Nanobody design against an HPF/RaiA family protein

The target is an HPF/RaiA family ribosome-associated protein from Limnohabitans sp.

Target sequence: MSNHKPISLQVIFRDLDVSQALEAKVREKIDKLGQFYPNIESCRVVIEQLHKHQQRGKHFRVLIDLKVPGHELIAEREPDQNPAYTDVYVALRDAFRAMRRQLEDLVHRQQGHTKHHILV

Starting nanobody, numbered sequentially along the chain: QVQLVESGGGLVQSGDSLRLSCTASGRTSGISFMGWYRQAPGKRRELVADISRYGMTDYADSVKGRFTISRDNTKDTVYLQMNSLKPEDTAVYYCNAFDDKKGRDYWGKGTQVTVSS

Folding the sequences together gives this model.
């Protein structure tokens, strides 16, 4: 097991200003995924500000591109999916929840069903 | 639609333990995560712990090592074992269920946990 380097992470902001707070939140979330799946090779996160056509304010799209050995996983949250994506932190949370589900599905497929009671 | 019913809160002394439970009913097959959030007076609601359908857990740093979330797959029930309780754990504890495909959260009514010195 190696924990010498953090997971390679790129955060891309489209049509909004770079935010250190968002970058820190993304780093926090990818590090938590790495605790569940230590073989993550790299992660790219795109955070994009969009406008709806009619009269709505800012809406956010989040895309996560995660590379693991033998697989590339994509999770995306778009304004059409949830009207609460006027809050970028909600969109980010939900994109990472979707990625966590995909990782857990991958692990489950490889290991079969296992009941986990993690005591920390 | 999903309904959540919590139980197990109460008043205890510092150092004591409590066990919360939450049972989901309704159309539960789409739920990806269940867990617990808490809200103390004057503070925002915060994640305490959650558990996925595969049993993988996540904890807030402030409760790691003291709290344990677990799941009874046969009853759509999650438990939060809270050991070594501190006064700062005093809050209303809310059960949460999340359907990630719909992007929808469900919330229980909450159960009060009070830890006296």
């Amino acid at each position: 097991m190696s924990n010498h380097k953090p997971i390679s992470l790129q955060v891309i902001f489209r049509d909004l200003d770079v935010s250190q707070a968002l970058e820190a939140k993304v780093r926090e979330k990818i590090d938590k995924l790495g605790q569940f799946y230590p073989n993550i090779e790299s992660c790219r996160v795109v955070i994009e500000q969009l406008h709806k056509h009619q009269q709505r304010g800012k809406h956010f799209r989040v895309l996560i591109d995660l590379k693991v050995p033998g697989h590339e996983l994509i999770a995306e949250r778009e304004p059409d999916q949830n009207p609460a994506y006027t809050d970028v932190y909600v969109a980010l949370r939900d994109a990472f929840r979707a990625m966590r589900r995909q990782l857990e599905d991958l692990v489950h497929r490889q290991q079969g069903h296992t009941k986990h009671h993690i005591l920390v | 639609q999903v309904q959540l019913v919590e139980s197990g809160g109460g008043l205890v002394q510092s150092g004591d333990s409590l066990r919360l439970s939450c049972t989901a009913s309704g159309r539960t097959s789409g739920i990806s995560f269940m867990g617990w959030y808490r809200q103390a007076p004057g503070k925002r609601r915060e994640l305490v712990a959650d558990i996925s359908r595969y049993g993988m857990t996540d904890y807030a740093d402030s409760v790691k090592g003291r709290f344990t979330i677990s799941r009874d797959n046969t009853k759509d029930t999650v438990y939060l074992q809270m050991n070594s309780l501190k006064p700062e754990d005093t809050a209303v504890y809310y059960c949460n269920a999340f359907d990630d495909k719909k992007g929808r959260d469900y919330w229980g009514k909450g159960t009060q946990v009070t830890v006296s010195s």

Every structure and outcome below was computed, and none was measured in a laboratory.

Round 1. The nanobody received asparagine in place of Tyr54, threonine in place of Gly55, tyrosine in place of Asp58 and glutamine in place of Asp105. Tyr54 had lain against target Glu104, Asp105 and His108, while Gly55 had no regular partner. Binder Asp58 had formed a salt bridge with target Lys32, and binder Asp105 with target Arg93 and Arg97. Predicted binding was greatly reduced, and no reliable pose emerged. Losing the ring and the acidic partners together probably stripped away too much.

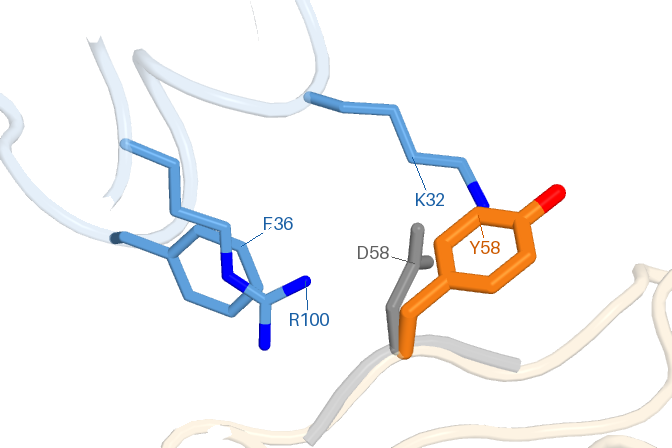
Tyrosine in place of Asp58, overlaid on the parent's pose near target Lys32, Phe36 and Arg100, with the old side chain gray, the new orange and target residues blue. Dashes in these pictures mark polar contacts in a single prediction; some don't hold up in repeat predictions, and the text doesn't count them.

Round 2. CDR2 took leucine in place of Arg53, which sat near the like-charged target Arg101, and valine in place of Tyr54, whose contacts included a hydrogen bond to target Asp105. The variant ranked far lower and could not be placed with confidence. Any relief from repulsion may have been outweighed by valine's lack of reach and of a hydroxyl.

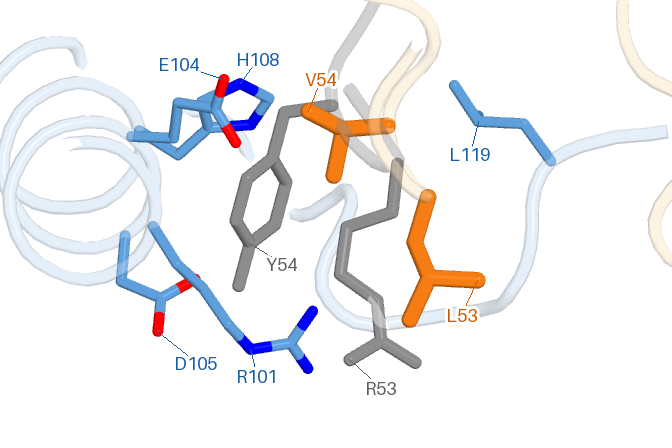
Valine in place of Tyr54 and leucine in place of Arg53, with target Arg101, Glu104, Asp105 and His108.

Round 3. CDR3 took phenylalanine in place of Asp100 and histidine in place of Asp105. The former aspartate had paired with target Arg77 and Arg101, the latter with target Arg93 and Arg97. The change was predicted to be strongly deleterious, leaving the binding mode uncertain. This arginine-rich surface probably favors carboxylates over largely neutral rings.

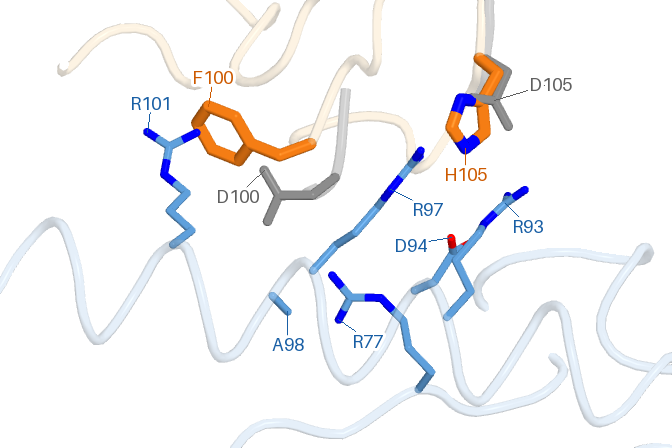
Phenylalanine in place of Asp100 and histidine in place of Asp105, overlaid on the parent's pose near target Arg77, Arg93, Arg97 and Arg101.

Round 4. CDR3 received serine in place of Phe98, which rested on target Asp94 and Arg97, and glutamine in place of Gly103, whose backbone hydrogen-bonded to target Asn82. Predicted binding was improved, and the variant became the parent for further work. Ser98 hydrogen-bonded to target Arg97, Gln103 lay against target Arg77, and binder Phe33 and Lys101 settled against target Arg101. Removing a bulky ring from this charged patch may have allowed a closer fit, though either replacement could have been responsible.

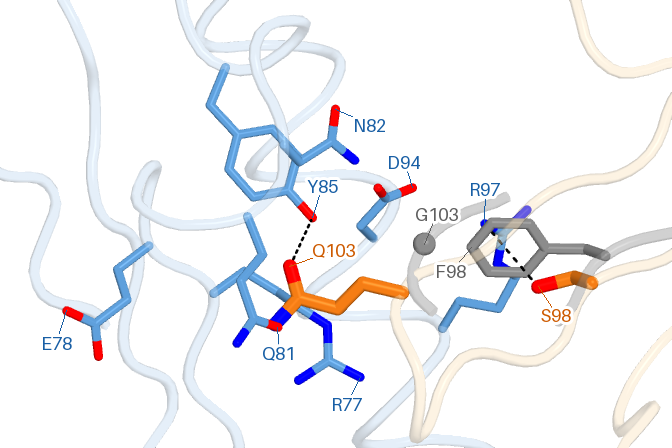
Glutamine in place of Gly103 and serine in place of Phe98, with target Arg77, Asn82, Asp94 and Arg97.

Round 5. CDR2 was given arginine in place of Ser52 and leucine in place of Met56. Ser52 had hydrogen-bonded to target Glu104, and Met56 had leaned on target Phe36 and Glu104. The pair ranked well below the parent, without a dependable pose. Although arginine can pair with glutamate, it may have been too large for the serine's space, and branched leucine may also have fitted poorly.

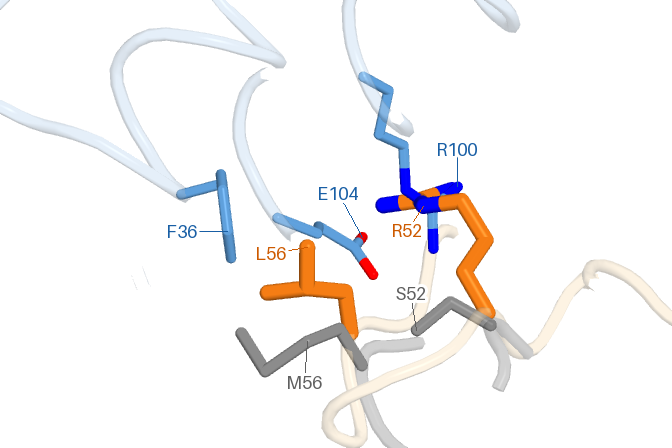
Arginine in place of Ser52 and leucine in place of Met56, overlaid on the parent's pose near target Phe36, Arg100 and Glu104.

Round 6. The replacements were tyrosine in place of Phe33, isoleucine in place of Arg53, arginine in place of Tyr54 and glycine in place of Gln103. Phe33 had covered target Arg97, Arg100 and Arg101, and Arg53 now lacked a stable contact. Tyr54 had rested on the helix around target Asp105, and Gln103 on target Arg77. Predicted binding was sharply reduced, with no convincing arrangement. Arginine may have been a poor substitute for the flat Tyr54 ring despite the nearby acids, but the other changes clouded that reading.

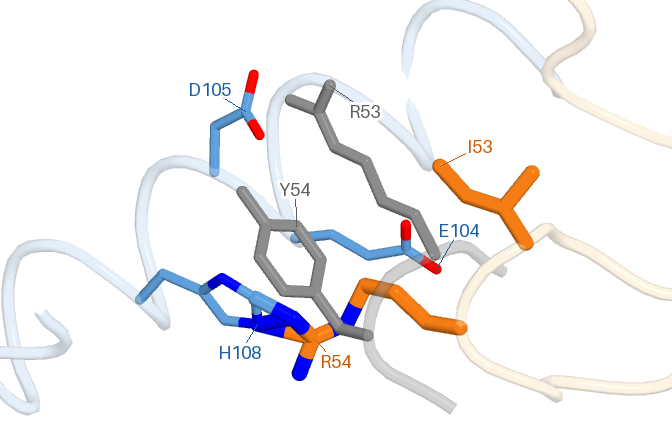
Arginine in place of Tyr54 and isoleucine in place of Arg53, with target Glu104, Asp105 and His108.

Round 7. CDR2 took valine in place of Ile51, which had no consistent target contact, and histidine in place of Met56, which touched target Phe36 and Glu104 and bonded through its backbone to target Arg100. The combination was predicted to be beneficial and became the parent. His56 kept those contacts, Val51 grazed target Arg100, and binder Gln103 gained packing and a hydrogen bond with target Gln81. A polar ring plausibly suited a site between an aromatic and an acid, although histidine was not tested alone.

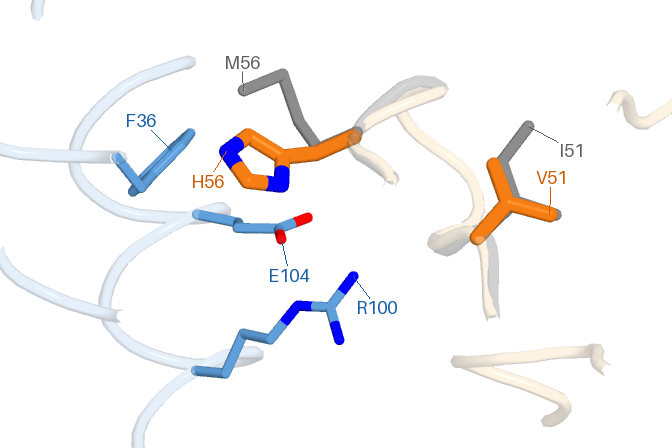
Histidine in place of Met56 and valine in place of Ile51, with target Phe36, Arg100 and Glu104.

Round 8. The nanobody received glutamine in place of Ser32, histidine in place of Arg53, arginine in place of Tyr59 and glycine in place of Ser98. By now Ser32 only brushed target Arg101 and Ser98 only brushed target Arg97. Arg53 had no lasting partner, and the Tyr59 backbone bonded to target Lys32. This variant ranked higher and was carried forward. Gln32 packed against target Arg101, while the other replaced positions kept their previous roles. In the framework, binder Tyr37 gained a hydrogen bond to target Arg93, and Asp61 a salt bridge to target Lys32. Glutamine's reach and these outlying contacts may have helped, but the credit could not be divided.

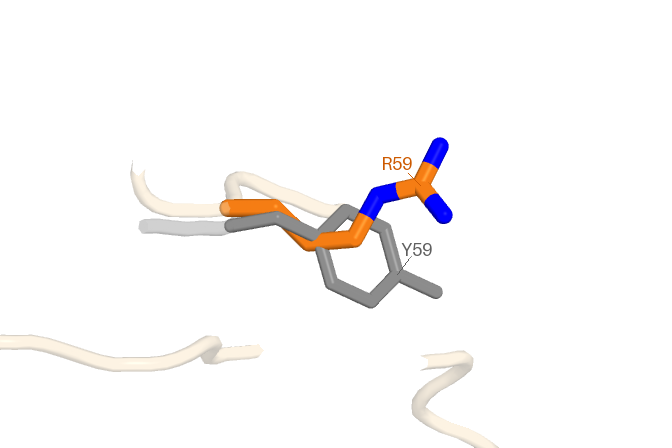
Arginine in place of Tyr59, with no target residue near enough to draw.

Round 9. The variant carried leucine in place of Phe33, serine in place of Thr57, lysine in place of Gly98 and glutamate in place of Asp99. Phe33 had spanned target Arg97, Arg100 and Arg101. Thr57 had skimmed target Arg100 and Gly98 target Arg97, while Asp99 had no steady partner. Predicted binding was much reduced, and the pose shifted. Lys98 formed a salt bridge with target Asp94, but Leu33 retained only target Arg101. Binder Tyr37 left target Arg93 for other partners, and binder Gln32 and Arg44 lost their packing on target Arg101 and Tyr89, respectively. The new bridge apparently could not make up for the disturbed fit.

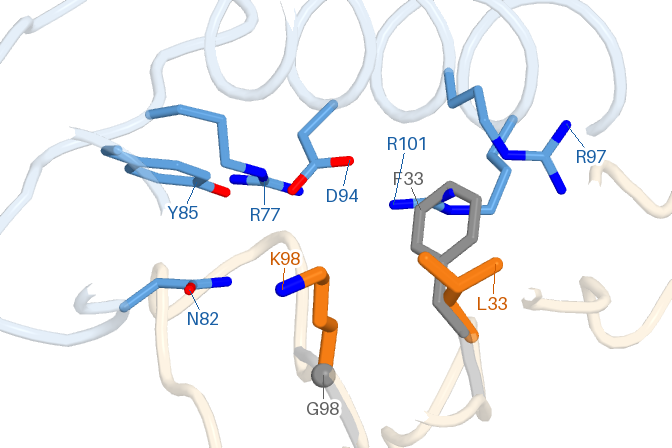
Leucine in place of Phe33 and lysine in place of Gly98, with the parent overlaid on the variant's pose near target Asp94, Arg97 and Arg101.

Round 10. The binder took threonine in place of Tyr54, which contacted target Glu104, Asp105 and His108, and glutamate in place of the unpartnered Asp99. The result ranked far lower and lacked a credible pose. Threonine kept a hydroxyl but probably could not reach as far or cover the helix as tyrosine did.

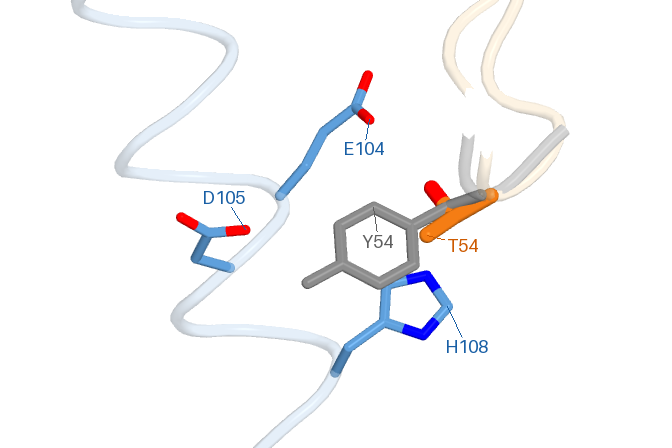
Threonine in place of Tyr54, overlaid on the parent's pose near target Glu104, Asp105 and His108.

Round 11. Valine went in place of Asp58, the salt-bridge partner of target Lys32, and isoleucine in place of Asp99, which had no regular contact. Together they were predicted to be highly deleterious, and the complex was poorly defined. Valine could not pair with lysine, and losing both acids may have weakened attraction to this basic face.

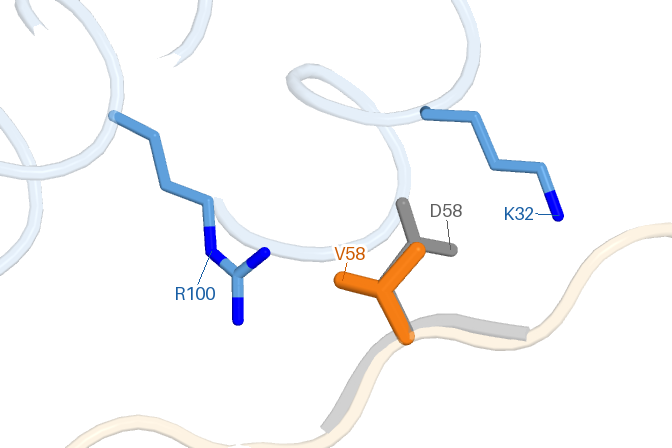
Valine in place of Asp58, overlaid on the parent's pose near target Lys32 and Arg100.

Round 12. The replacements were arginine in place of Asp50, which formed a salt bridge with target Arg100, and proline in place of the unpartnered Asp99. Predicted binding was severely reduced, with no trustworthy pose. The charge reversal probably set arginine against arginine, and proline may also have distorted CDR3.

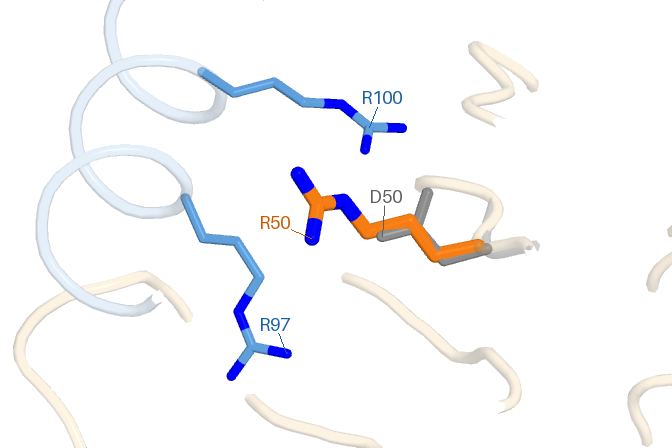
Arginine in place of Asp50, overlaid on the parent's pose near target Arg97 and Arg100.

Round 13. The nanobody received aspartate in place of Val51, which lightly touched target Arg100, and tyrosine in place of Asp99, which had no settled contact. It ranked far lower, and its placement was uncertain. The contacts did not explain this. Position 51 usually faces a nanobody's core, where a charge could disturb the fold.

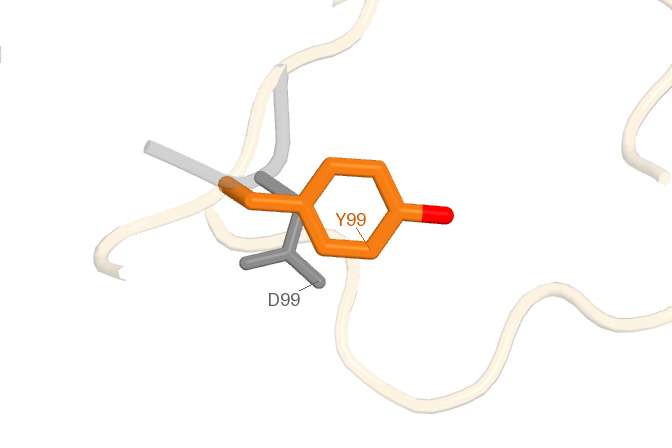
Tyrosine in place of Asp99, overlaid on the parent's pose, with no target residue close enough to show.

Round 14. Isoleucine went in place of Phe33, which lay across target Arg97, Arg100 and Arg101, and tyrosine in place of Asp100, which touched target Ala98 and bonded through its backbone to target Arg77. The pair was predicted to be strongly deleterious and yielded no clear pose. Isoleucine lacked a flat face for the arginines, while tyrosine may have crowded the loop.

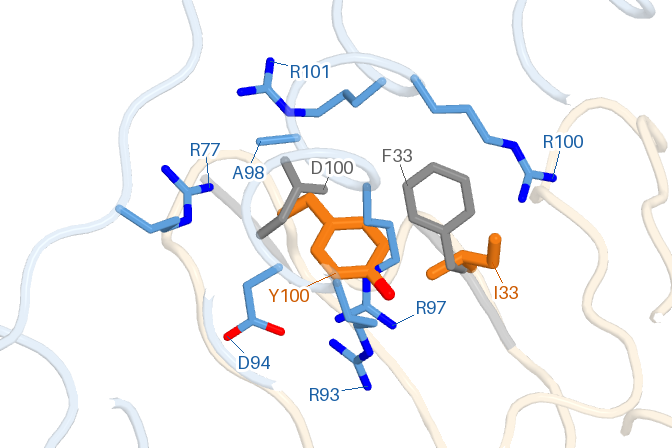
Tyrosine in place of Asp100 and isoleucine in place of Phe33, overlaid on the parent's pose near target Arg77, Arg97, Ala98, Arg100 and Arg101.

Round 15. The binder took leucine in place of Phe33, on the target's arginine cluster, and serine in place of Asp100, beside target Arg77 and Ala98. Predicted binding was greatly reduced, and the pose was unreliable. Serine was unlikely to crowd anything, so the missing ring, the missing charge or both were likelier causes.

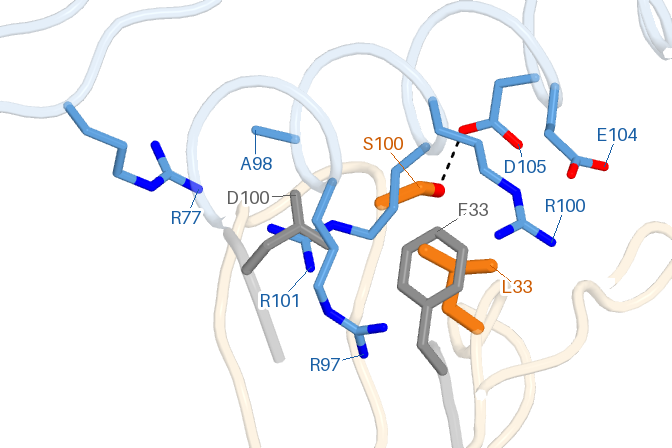
Leucine in place of Phe33 and serine in place of Asp100, with target Arg77, Arg97, Arg100 and Arg101.

Round 16. The variant had leucine in place of Phe33, lysine in place of Arg59, glycine in place of Asn96 and leucine in place of Asp105. Phe33 had covered the target's arginine cluster, and the Arg59 backbone had bonded to target Lys32. Asn96 had hydrogen-bonded to target Arg97, and binder Asp105 had bridged target Arg93 and Arg97. It ranked far below the parent, with no well-defined complex. Removing so much of what held target Arg97 was a plausible cause.

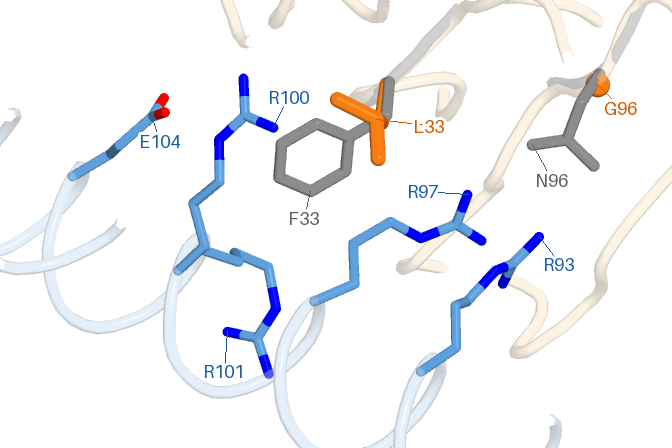
Leucine in place of Phe33 and glycine in place of Asn96, overlaid on the parent's pose near target Arg93, Arg97, Arg100 and Arg101.

Round 17. The nanobody received asparagine in place of Asp58, which paired with target Lys32, and aspartate in place of Asn96, which hydrogen-bonded to target Arg97. The exchange was predicted to be strongly deleterious. Asp96 gained a salt bridge to target Arg97, but Asn58 only grazed target Lys32 and Arg100. Binder Tyr37 lost its bond to target Arg93, and binder Arg44 its bridge to target Asp87. Net charge was the same, suggesting that where the acid sat mattered.

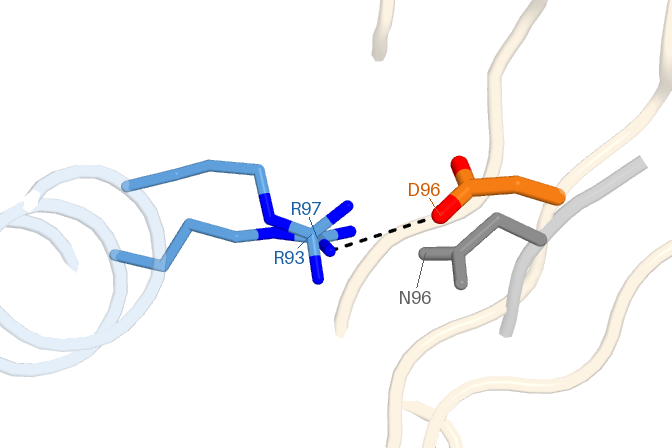
Aspartate in place of Asn96, with target Arg93 and Arg97.

The best design came from round 8 and retained replacements from rounds 4 and 7. It ranked far higher than the starting nanobody, with a confidently predicted interface.

Final nanobody: QVQLVESGGGLVQSGDSLRLSCTASGRTSGIQFMGWYRQAPGKRRELVADVSHYGHTDRADSVKGRFTISRDNTKDTVYLQMNSLKPEDTAVYYCNAGDDKKQRDYWGKGTQVTVSS

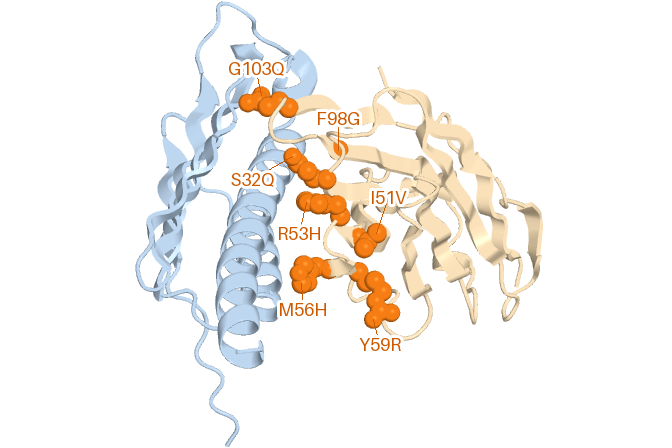
The whole final complex, with the target pale blue, the binder pale orange and side chains that differ from the start as orange spheres.

The predictions favored a binder that met the target's basic helical face with well-placed acids: Asp50 for target Arg100, Asp105 for target Arg93 and Arg97, and Asp58 and Asp61 for target Lys32. They also favored rings, with binder Phe33 across target Arg97, Arg100 and Arg101, Tyr54 along target Glu104, Asp105 and His108, and His56 against target Phe36 and Glu104. Small residues suited binder positions 52 and 98, and glutamines at 32 and 103 reached target Arg101 and Arg77, respectively. Binder Asn96, Asp100 and the framework's Tyr37 and Arg44 supported this arrangement.

The predictions argued against replacing binder Phe33 or Tyr54, removing those acids or Asp100, and gaining a salt bridge at the cost of established contacts. Every variant that altered binder Asp99 also ranked far lower, despite its lack of contacts. Because replacements always came in groups, these preferences remained inferences about individual positions.